The target is a DUF3168 domain-containing protein from Microbulbifer.

Target sequence: MIEQSLTTWLRALGATSVRPLFLQVDDAMPGITYTPVAERSSLGIDGTPDTQVSQIQIDVWALSYNDVKSLAQSVMDLNGFAGDFSGLHVGLVEAARNFEDFDAETRRYRVSIDLTIYS

Starting nanobody (VHH), numbered sequentially along the chain: QVQLQESGGGVVGPGGSLRLACAFSGRVSDILFIAWFRQTPGEERDFVAAIVIRTGTISYGDFVEGRFTITRDNAKNTVNLQMNFLKPEDTADYYCAALARDSSGRPRAYWGQGTQVTVSS

The predicted pose of the binder on its target:
């Protein structure tokens, strides 16, 4: 559910390839990988699940520095989102930059972004 | 507030073409992307195509396979979807959607009312 909605929105933001965990060798750039890090539920007054909190690492990959920074900024623009996320109610999305690097073997730039989604 | 209005839906035979239009209002600087989605009854909305307003970057859903083209007319504040080589499985309600900042600066999703496309044999 959340992964399908997230993938859809990352594609709409300009990612050509969106994959869990890692990109394939032939995946088109710019690409995004997402890695679920943690998931927890808070409980309501009656002990039933009330809010789900999902922590997802988003890695933005591109062949040029300008392209990776541009797509990363579009992902960062999700910070503060609330509402209907393709059938998933989202109370809040928080986005924070984590780190940047360059993978010399694949010659790809990366910007890592931490998403926290309260749903 | 961003407002969206779709037009151009209709009935067409297999292999035919239709052109959908999404007229949008509001401050362009508040809009992150404008996209087309489609939905058949009882199913979730499928991503069709999007254009990122700041960069002009275009993306398509996998099922499009080169048959649809999204374009933007800056002068008319419209985003158009040219649909060619239509198949019966393309039958759906097509929705224009925007991700845009509200008056407090928070990103929100906005949806149009939808326009029906029917591809009948």
């Amino acid at each position: 559910m959340i992964e399908q909605s997230l993938t859809t929105w990352l594609r709409a933001l300009g990612a050509t390839s969106v994959r869990p965990l890692f990109l394939q060798v032939d995946d088109a750039m710019p690409g995004i990988t997402y890695t679920p890090v943690a998931e927890r539920s808070s409980l309501g007054i009656d002990g039933t699940p009330d809010t789900q909190v999902s922590q997802i690492q988003i890695d933005v990959w591109a062949l040029s520095y300008n392209d990776v920074k541009s797509l990363a900024q579009s992902v960062m623009d999700l910070n503060g989102f609330a509402g209907d996320f393709s059938g998933l109610h989202v109370g809040l999305v928080e986005a924070a930059r984590n780190f940047e690097d360059f993978d010399a073997e694949t010659r790809r730039y990366r910007v890592s972004i931490d998403l926290t989604i309260y749903s | 507030q961003v407002q969206l209005q779709e037009s151009g839906g209709g009935v067409v035979g297999p292999g035919g073409s239709l052109r959908l239009a999404c007229a949008f209002s509001g401050r362009v600087s508040d809009i992150l992307f404008i996209a087309w989605f489609r939905q058949t009854p009882g199913e979730e909305r499928d991503f069709v195509a999007a254009i990122v307003i700041r960069t002009g970057t275009i993306s398509y859903g996998d099922f499009v396979e080169g048959r649809f083209t999204i374009t933007r007319d800056n002068a008319k504040n419209t985003v158009n979807l040219q649909m060619n080589f239509l198949k019966p499985e393309d039958t759906a309600d097509y929705y224009c959607a925007a991700l845009a900042r509200d008056s407090s600066g928070r990103p929100r999703a906005y949806w149009g009312q939808g326009t029906q496309v029917t591809v009948s044999s």

All structures and effects on binding are computed estimates, and none has been tested experimentally.

Round 1 introduces L99F in the nanobody's CDR3, where Leu99 packs against the target's Trp9 and Phe81. The mutation is predicted to be affinity-reducing. The new ring keeps target Phe81 and reaches Leu78 but loses Trp9, which suggests that leucine fits between the two aromatic residues better. The starting design remains the parent.

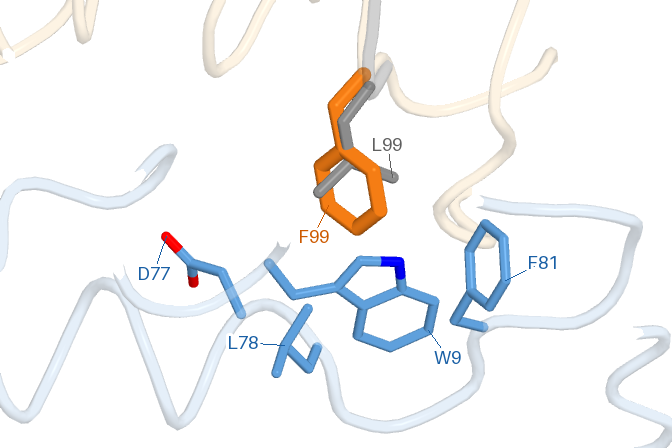
L99F near target Trp9, Leu78 and Phe81, with the old side chain gray, the new one orange and target residues blue. Each close-up shows one of several predicted models, with close polar atoms joined by dashes; the description keeps to bonds found in a majority of the models.

Round 2 tests R108M in CDR3, where Arg108 only grazes target Phe81 and Ala82. In the model, R108M appears to impair binding, and it is dropped. Methionine makes the same marginal contacts, but binder Leu99 and Ala109 lose target Trp9, and binder Pro107 loses target Leu78. Arginine may therefore help position the loop.

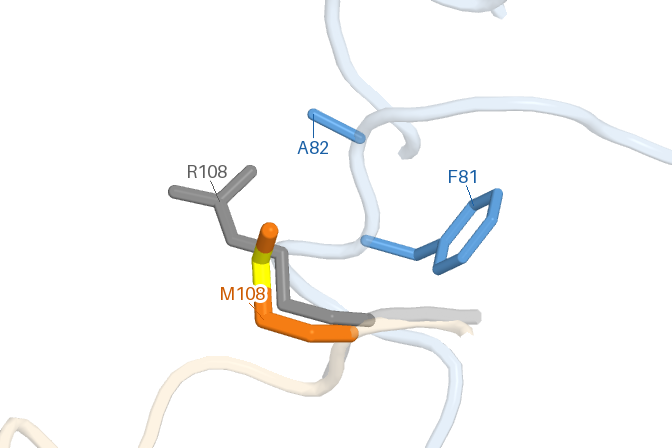
R108M beside target Phe81 and Ala82.

Round 3 makes F33Y in CDR1, where Phe33 rests on Trp9, Ala12 and Leu13 of a target helix. After F33Y, the binder is predicted to hold the target far more loosely than the parent does. No reliable pose emerges, and the parent is kept. The added hydroxyl probably crowds this nonpolar patch or is buried without a partner.

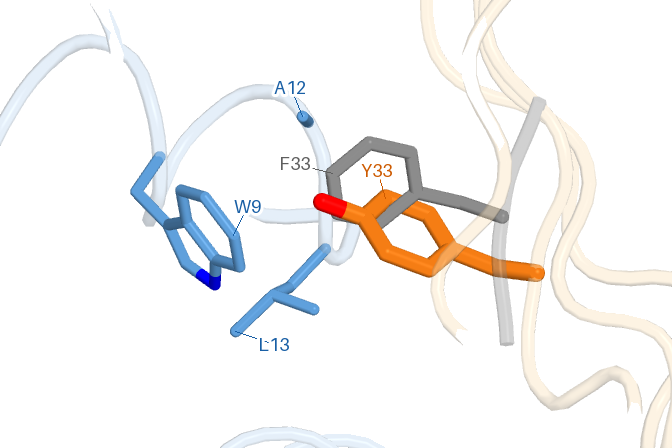
F33Y with target Trp9, Ala12 and Leu13.

Round 4 examines T55S in CDR2 together with R106S in CDR3. Thr55 brushes target Ser70, and Arg106 hydrogen-bonds to the backbone of target Gly80. Predicted binding is essentially unaffected, and neither mutation is retained. Ser55 has no stable contact and Ser106 only skims Gly80, whose backbone now bonds to binder Arg108. Binder Arg54 trades its hydrogen bonds to target Ser70 and Ser74 for a salt bridge with Asp77. These exchanges may offset the losses.

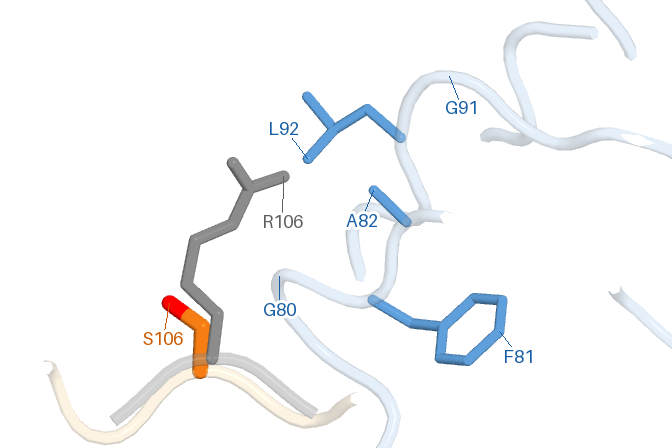
R106S near target Gly80, Phe81 and Ala82.

Round 5 returns to binder Phe33 and its contacts with target Trp9, Ala12 and Leu13. When F33L is introduced, predicted binding improves, and this variant becomes the parent. Leucine preserves those contacts, while binder Trp111 gains packing against target Asp84. Taken with the tyrosine result, this suggests that a compact, nonpolar side chain lets the surfaces settle together better.

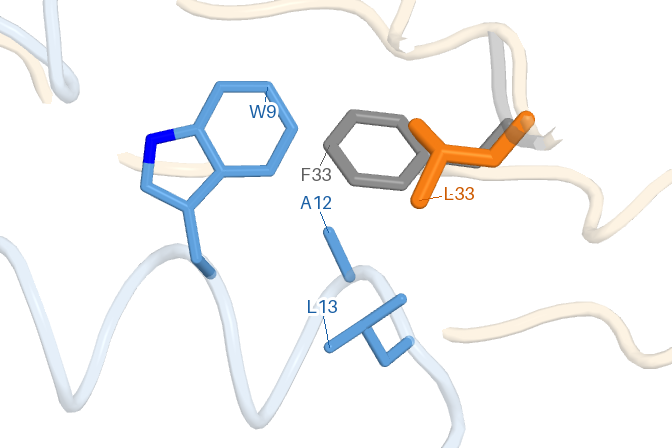
F33L with target Trp9, Ala12 and Leu13.

Round 6 combines S59G in CDR2 with R101H in CDR3. Ser59 hydrogen-bonds to the backbone of target Arg11, and Arg101 forms a salt bridge with target Asp77. The pair is predicted to be strongly affinity-reducing and is discarded. The complex cannot be modeled with confidence. Glycine lacks the hydroxyl, and histidine is shorter than arginine and mostly uncharged, so either or both could be responsible.

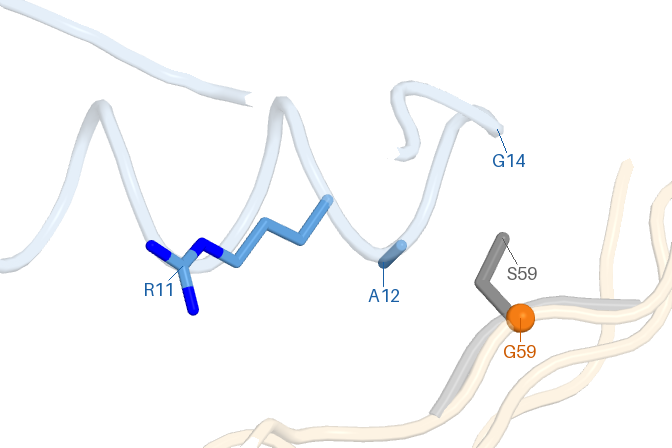
S59G near target Arg11, Ala12 and Gly14.

Round 7 reverses a CDR2 charge with R54E. Arg54 lies against target Gln73 and hydrogen-bonds to Ser74 and the Ser70 backbone. R54E appears to impair modeled binding severely, and the parent stands. The variant has no dependable pose. Glutamate cannot donate arginine's hydrogen bonds and is probably repelled by nearby target Asp77.

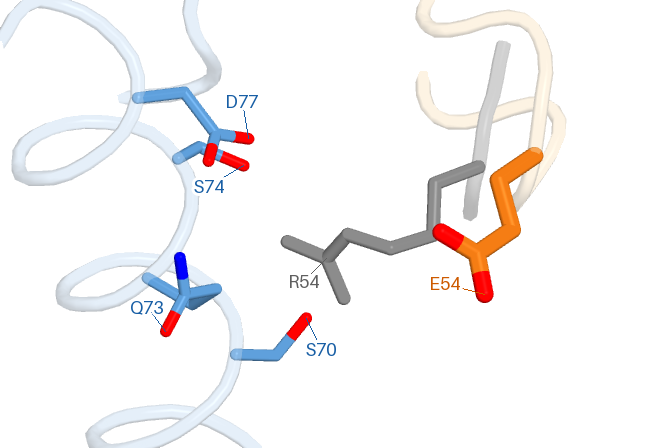
R54E laid onto the parent's pose, with target Ser70, Gln73, Ser74 and Asp77.

Round 8 places P107I in CDR3, where Pro107 nestles against target Leu78, Asn79, Gly80 and Phe81, at the junction of a helix and a loop. After this mutation, the binder is expected to grip the target much more loosely than the parent does. No convincing pose is found, and proline stays. Isoleucine is also nonpolar, so proline's ring shape and backbone constraint are probably what matter.

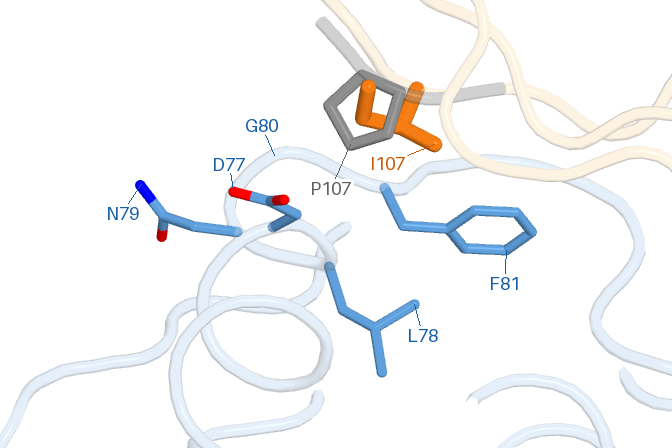
P107I beside the target segment from Asp77 to Phe81.

Round 9 examines V52L in CDR2, where Val52 packs against target Leu13. Computed binding is about the same, and the parent is unchanged. Leucine keeps that contact. Binder Glu44 gains target Gln4, and binder Trp111 hydrogen-bonds to the Asp84 backbone. However, binder Leu32, Leu33 and Arg54 lose their contacts with target Asp77, Ala12 and the Ser70 backbone, respectively. The extra bulk seems to redistribute contacts without net benefit.

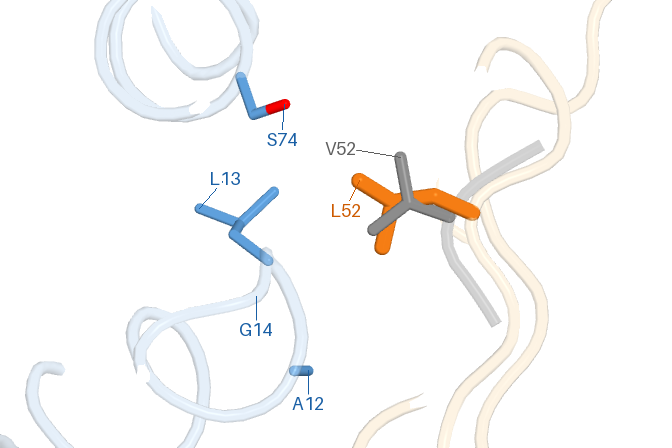
V52L near target Ala12, Leu13 and Ser74.

Round 10 revisits binder Arg108, which in this parent packs against target Ala82. When R108L is introduced, predicted binding weakens, so arginine is kept. Leucine makes only glancing contact with target Phe81 and Ala82, and binder Leu99 again loses target Trp9. As with methionine, a nonpolar replacement seems to disturb how CDR3 sits.

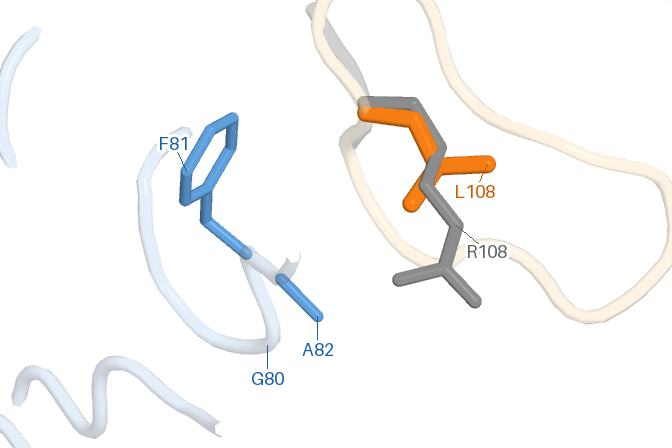
R108L near target Gly80, Phe81 and Ala82.

Round 11 introduces S104R at a CDR3 position with no persistent target contact. The mutation is predicted to be affinity-enhancing and joins F33L in the parent. Arginine makes no lasting contact either, and binder Phe47 loses its packing on target Thr8. The contacts do not explain the gain.

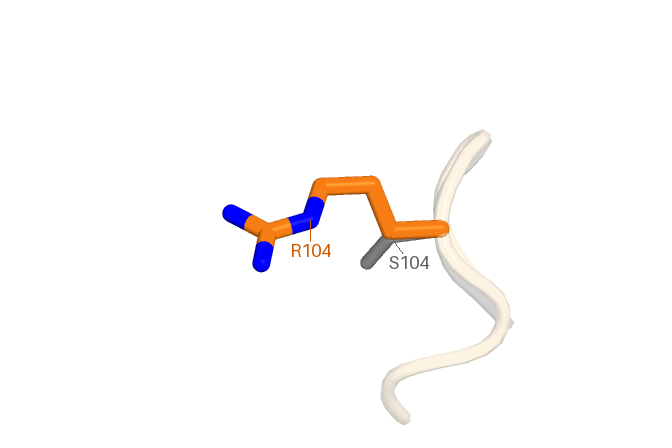
S104R, with no target residue close enough to be drawn.

Round 12 pairs I53M in CDR2 with A109L in CDR3. Ile53 has no stable target contact, whereas Ala109 packs against target Trp9 and Phe81. Together they appear to improve binding in the model, and both are carried forward. Met53 also lacks a stable contact, while Leu109 keeps both aromatic partners. Target Trp9 gains binder Phe37 but loses Leu33. Binder Glu44 loses a hydrogen bond to target Gln4, and binder Arg45 a salt bridge with target Asp84. Leucine may fill the aromatic patch more fully than alanine, but neither mutation is tested alone.

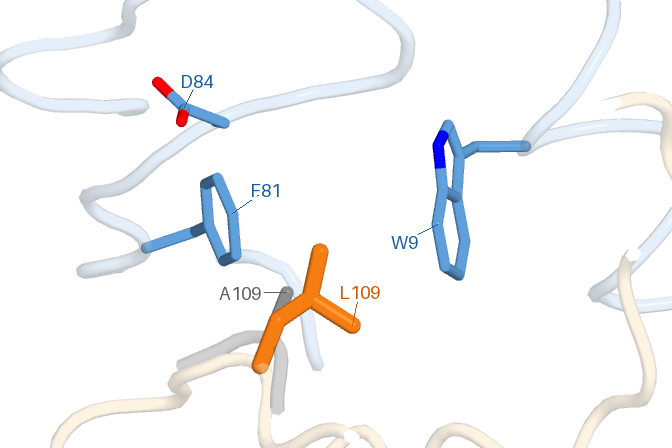
A109L with target Trp9, Phe81 and Asp84.

Round 13 makes T57A in CDR2, where Thr57 is now in only faint contact with target Gly14. After T57A, the binder is predicted to hold the target about as tightly as the parent does, and the mutation is not adopted. Alanine keeps the faint contact, while binder Leu33 shifts from target Ala12 to Trp9. The threonine side chain apparently contributes little.

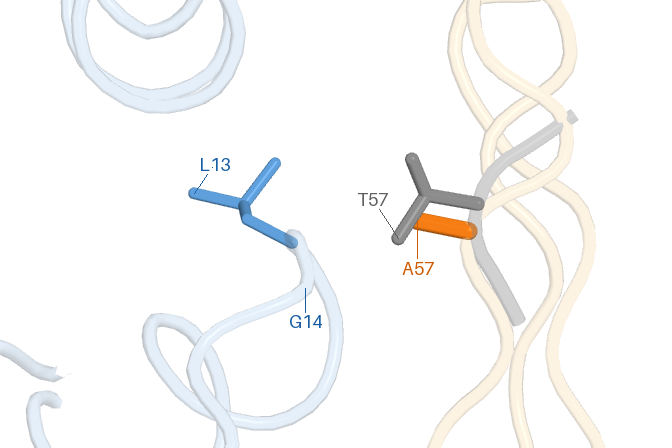
T57A near target Leu13 and Gly14.

Round 14 examines R106L in CDR3, where Arg106 by now only brushes target Gly80. Modeled binding is unaffected, and the parent is retained. Leucine touches Gly80 just as lightly. Together with the earlier serine variant, this points to a tolerant position at the edge of the interface.

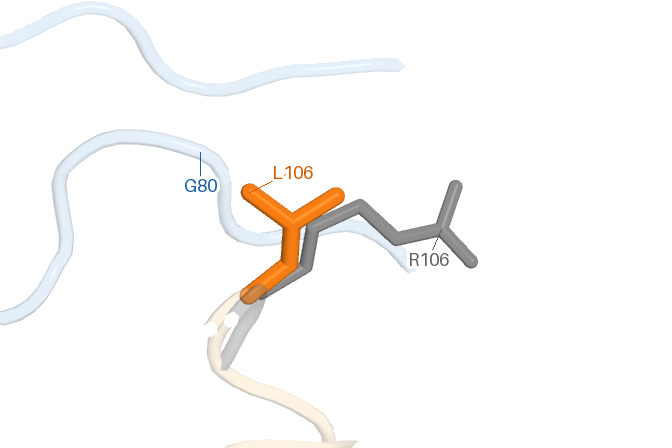
R106L beside target Gly80.

Round 15 combines V52S in CDR2 with P107N in CDR3. Val52 contacts target Leu13, and Pro107 lies along target Leu78 to Phe81. When both mutations are introduced, predicted binding is greatly weakened, and the pair is set aside. The model yields no trustworthy pose. Both put polar groups at packing sites. The P107I result suggests that losing proline could suffice, although V52S may contribute.

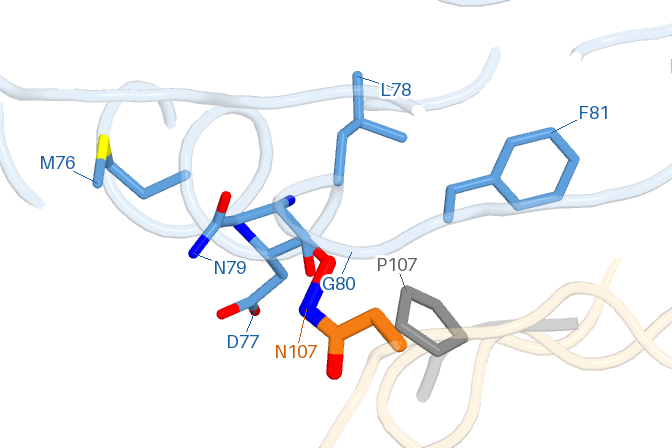
P107N beside the target segment from Met76 to Phe81.

Round 16 tests R108Y with L109D in CDR3. In this parent, Arg108 hydrogen-bonds to the target's Gly80 backbone and packs against Ala82, while Leu109 contacts target Trp9 and Phe81. The combination is predicted to be strongly affinity-reducing and is not kept. No pose is assigned with confidence. Aspartate would bring a charge onto an aromatic patch near target Asp84, and other replacements of Arg108 also fare worse, so the blame cannot be apportioned.

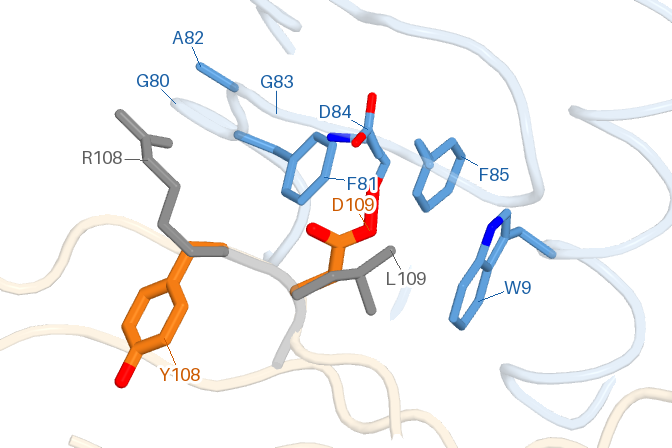
R108Y and L109D near target Trp9, Gly80, Phe81, Ala82 and Asp84.

The best design comes from round 12 and carries F33L, I53M, S104R and A109L. Its interface is modeled with confidence, and it is predicted to bind far better than the starting nanobody.

Final sequence: QVQLQESGGGVVGPGGSLRLACAFSGRVSDILLIAWFRQTPGEERDFVAAIVMRTGTISYGDFVEGRFTITRDNAKNTVNLQMNFLKPEDTADYYCAALARDSRGRPRLYWGQGTQVTVSS

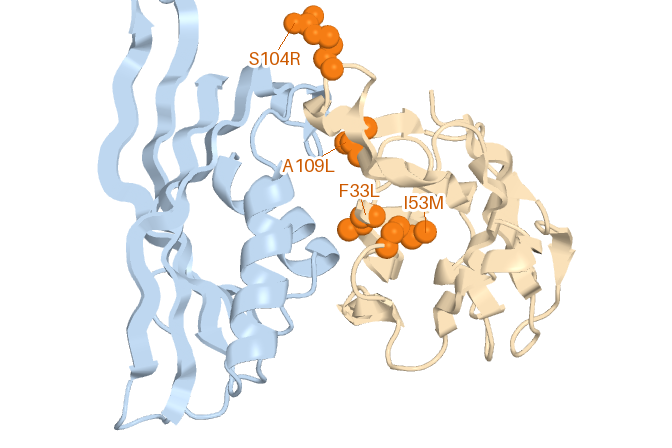
The final complex, with the target pale blue, the binder pale orange and side chains that differ from the start shown as orange spheres.

For this target, the predictions favor well-fitted nonpolar side chains over Trp9, Ala12, Leu13 and Phe81. The binder supplies leucines at 33, 99 and 109 and valine or leucine at 52, supported by Ala50 and framework Phe37 and Phe47. They also favor proline at binder position 107 against target Leu78 to Phe81, arginine at 108 by the target's Gly80 backbone, and arginine at 54 facing target Ser70, Gln73 and Ser74.

The best model further pairs binder Arg101 with target Asp77, and binder Ser59, Tyr60 and Asp62 with target Arg11, though none of these is tested individually. Binder positions 57 and 106 tolerate the substitutions tried, and Arg104 is favored without an evident contact. The predictions argue against tyrosine at 33, phenylalanine at 99, an acid at 54 and replacement of Pro107 or Arg108. On the weaker evidence of paired mutations, they also disfavor polar or charged residues at 52 and 109.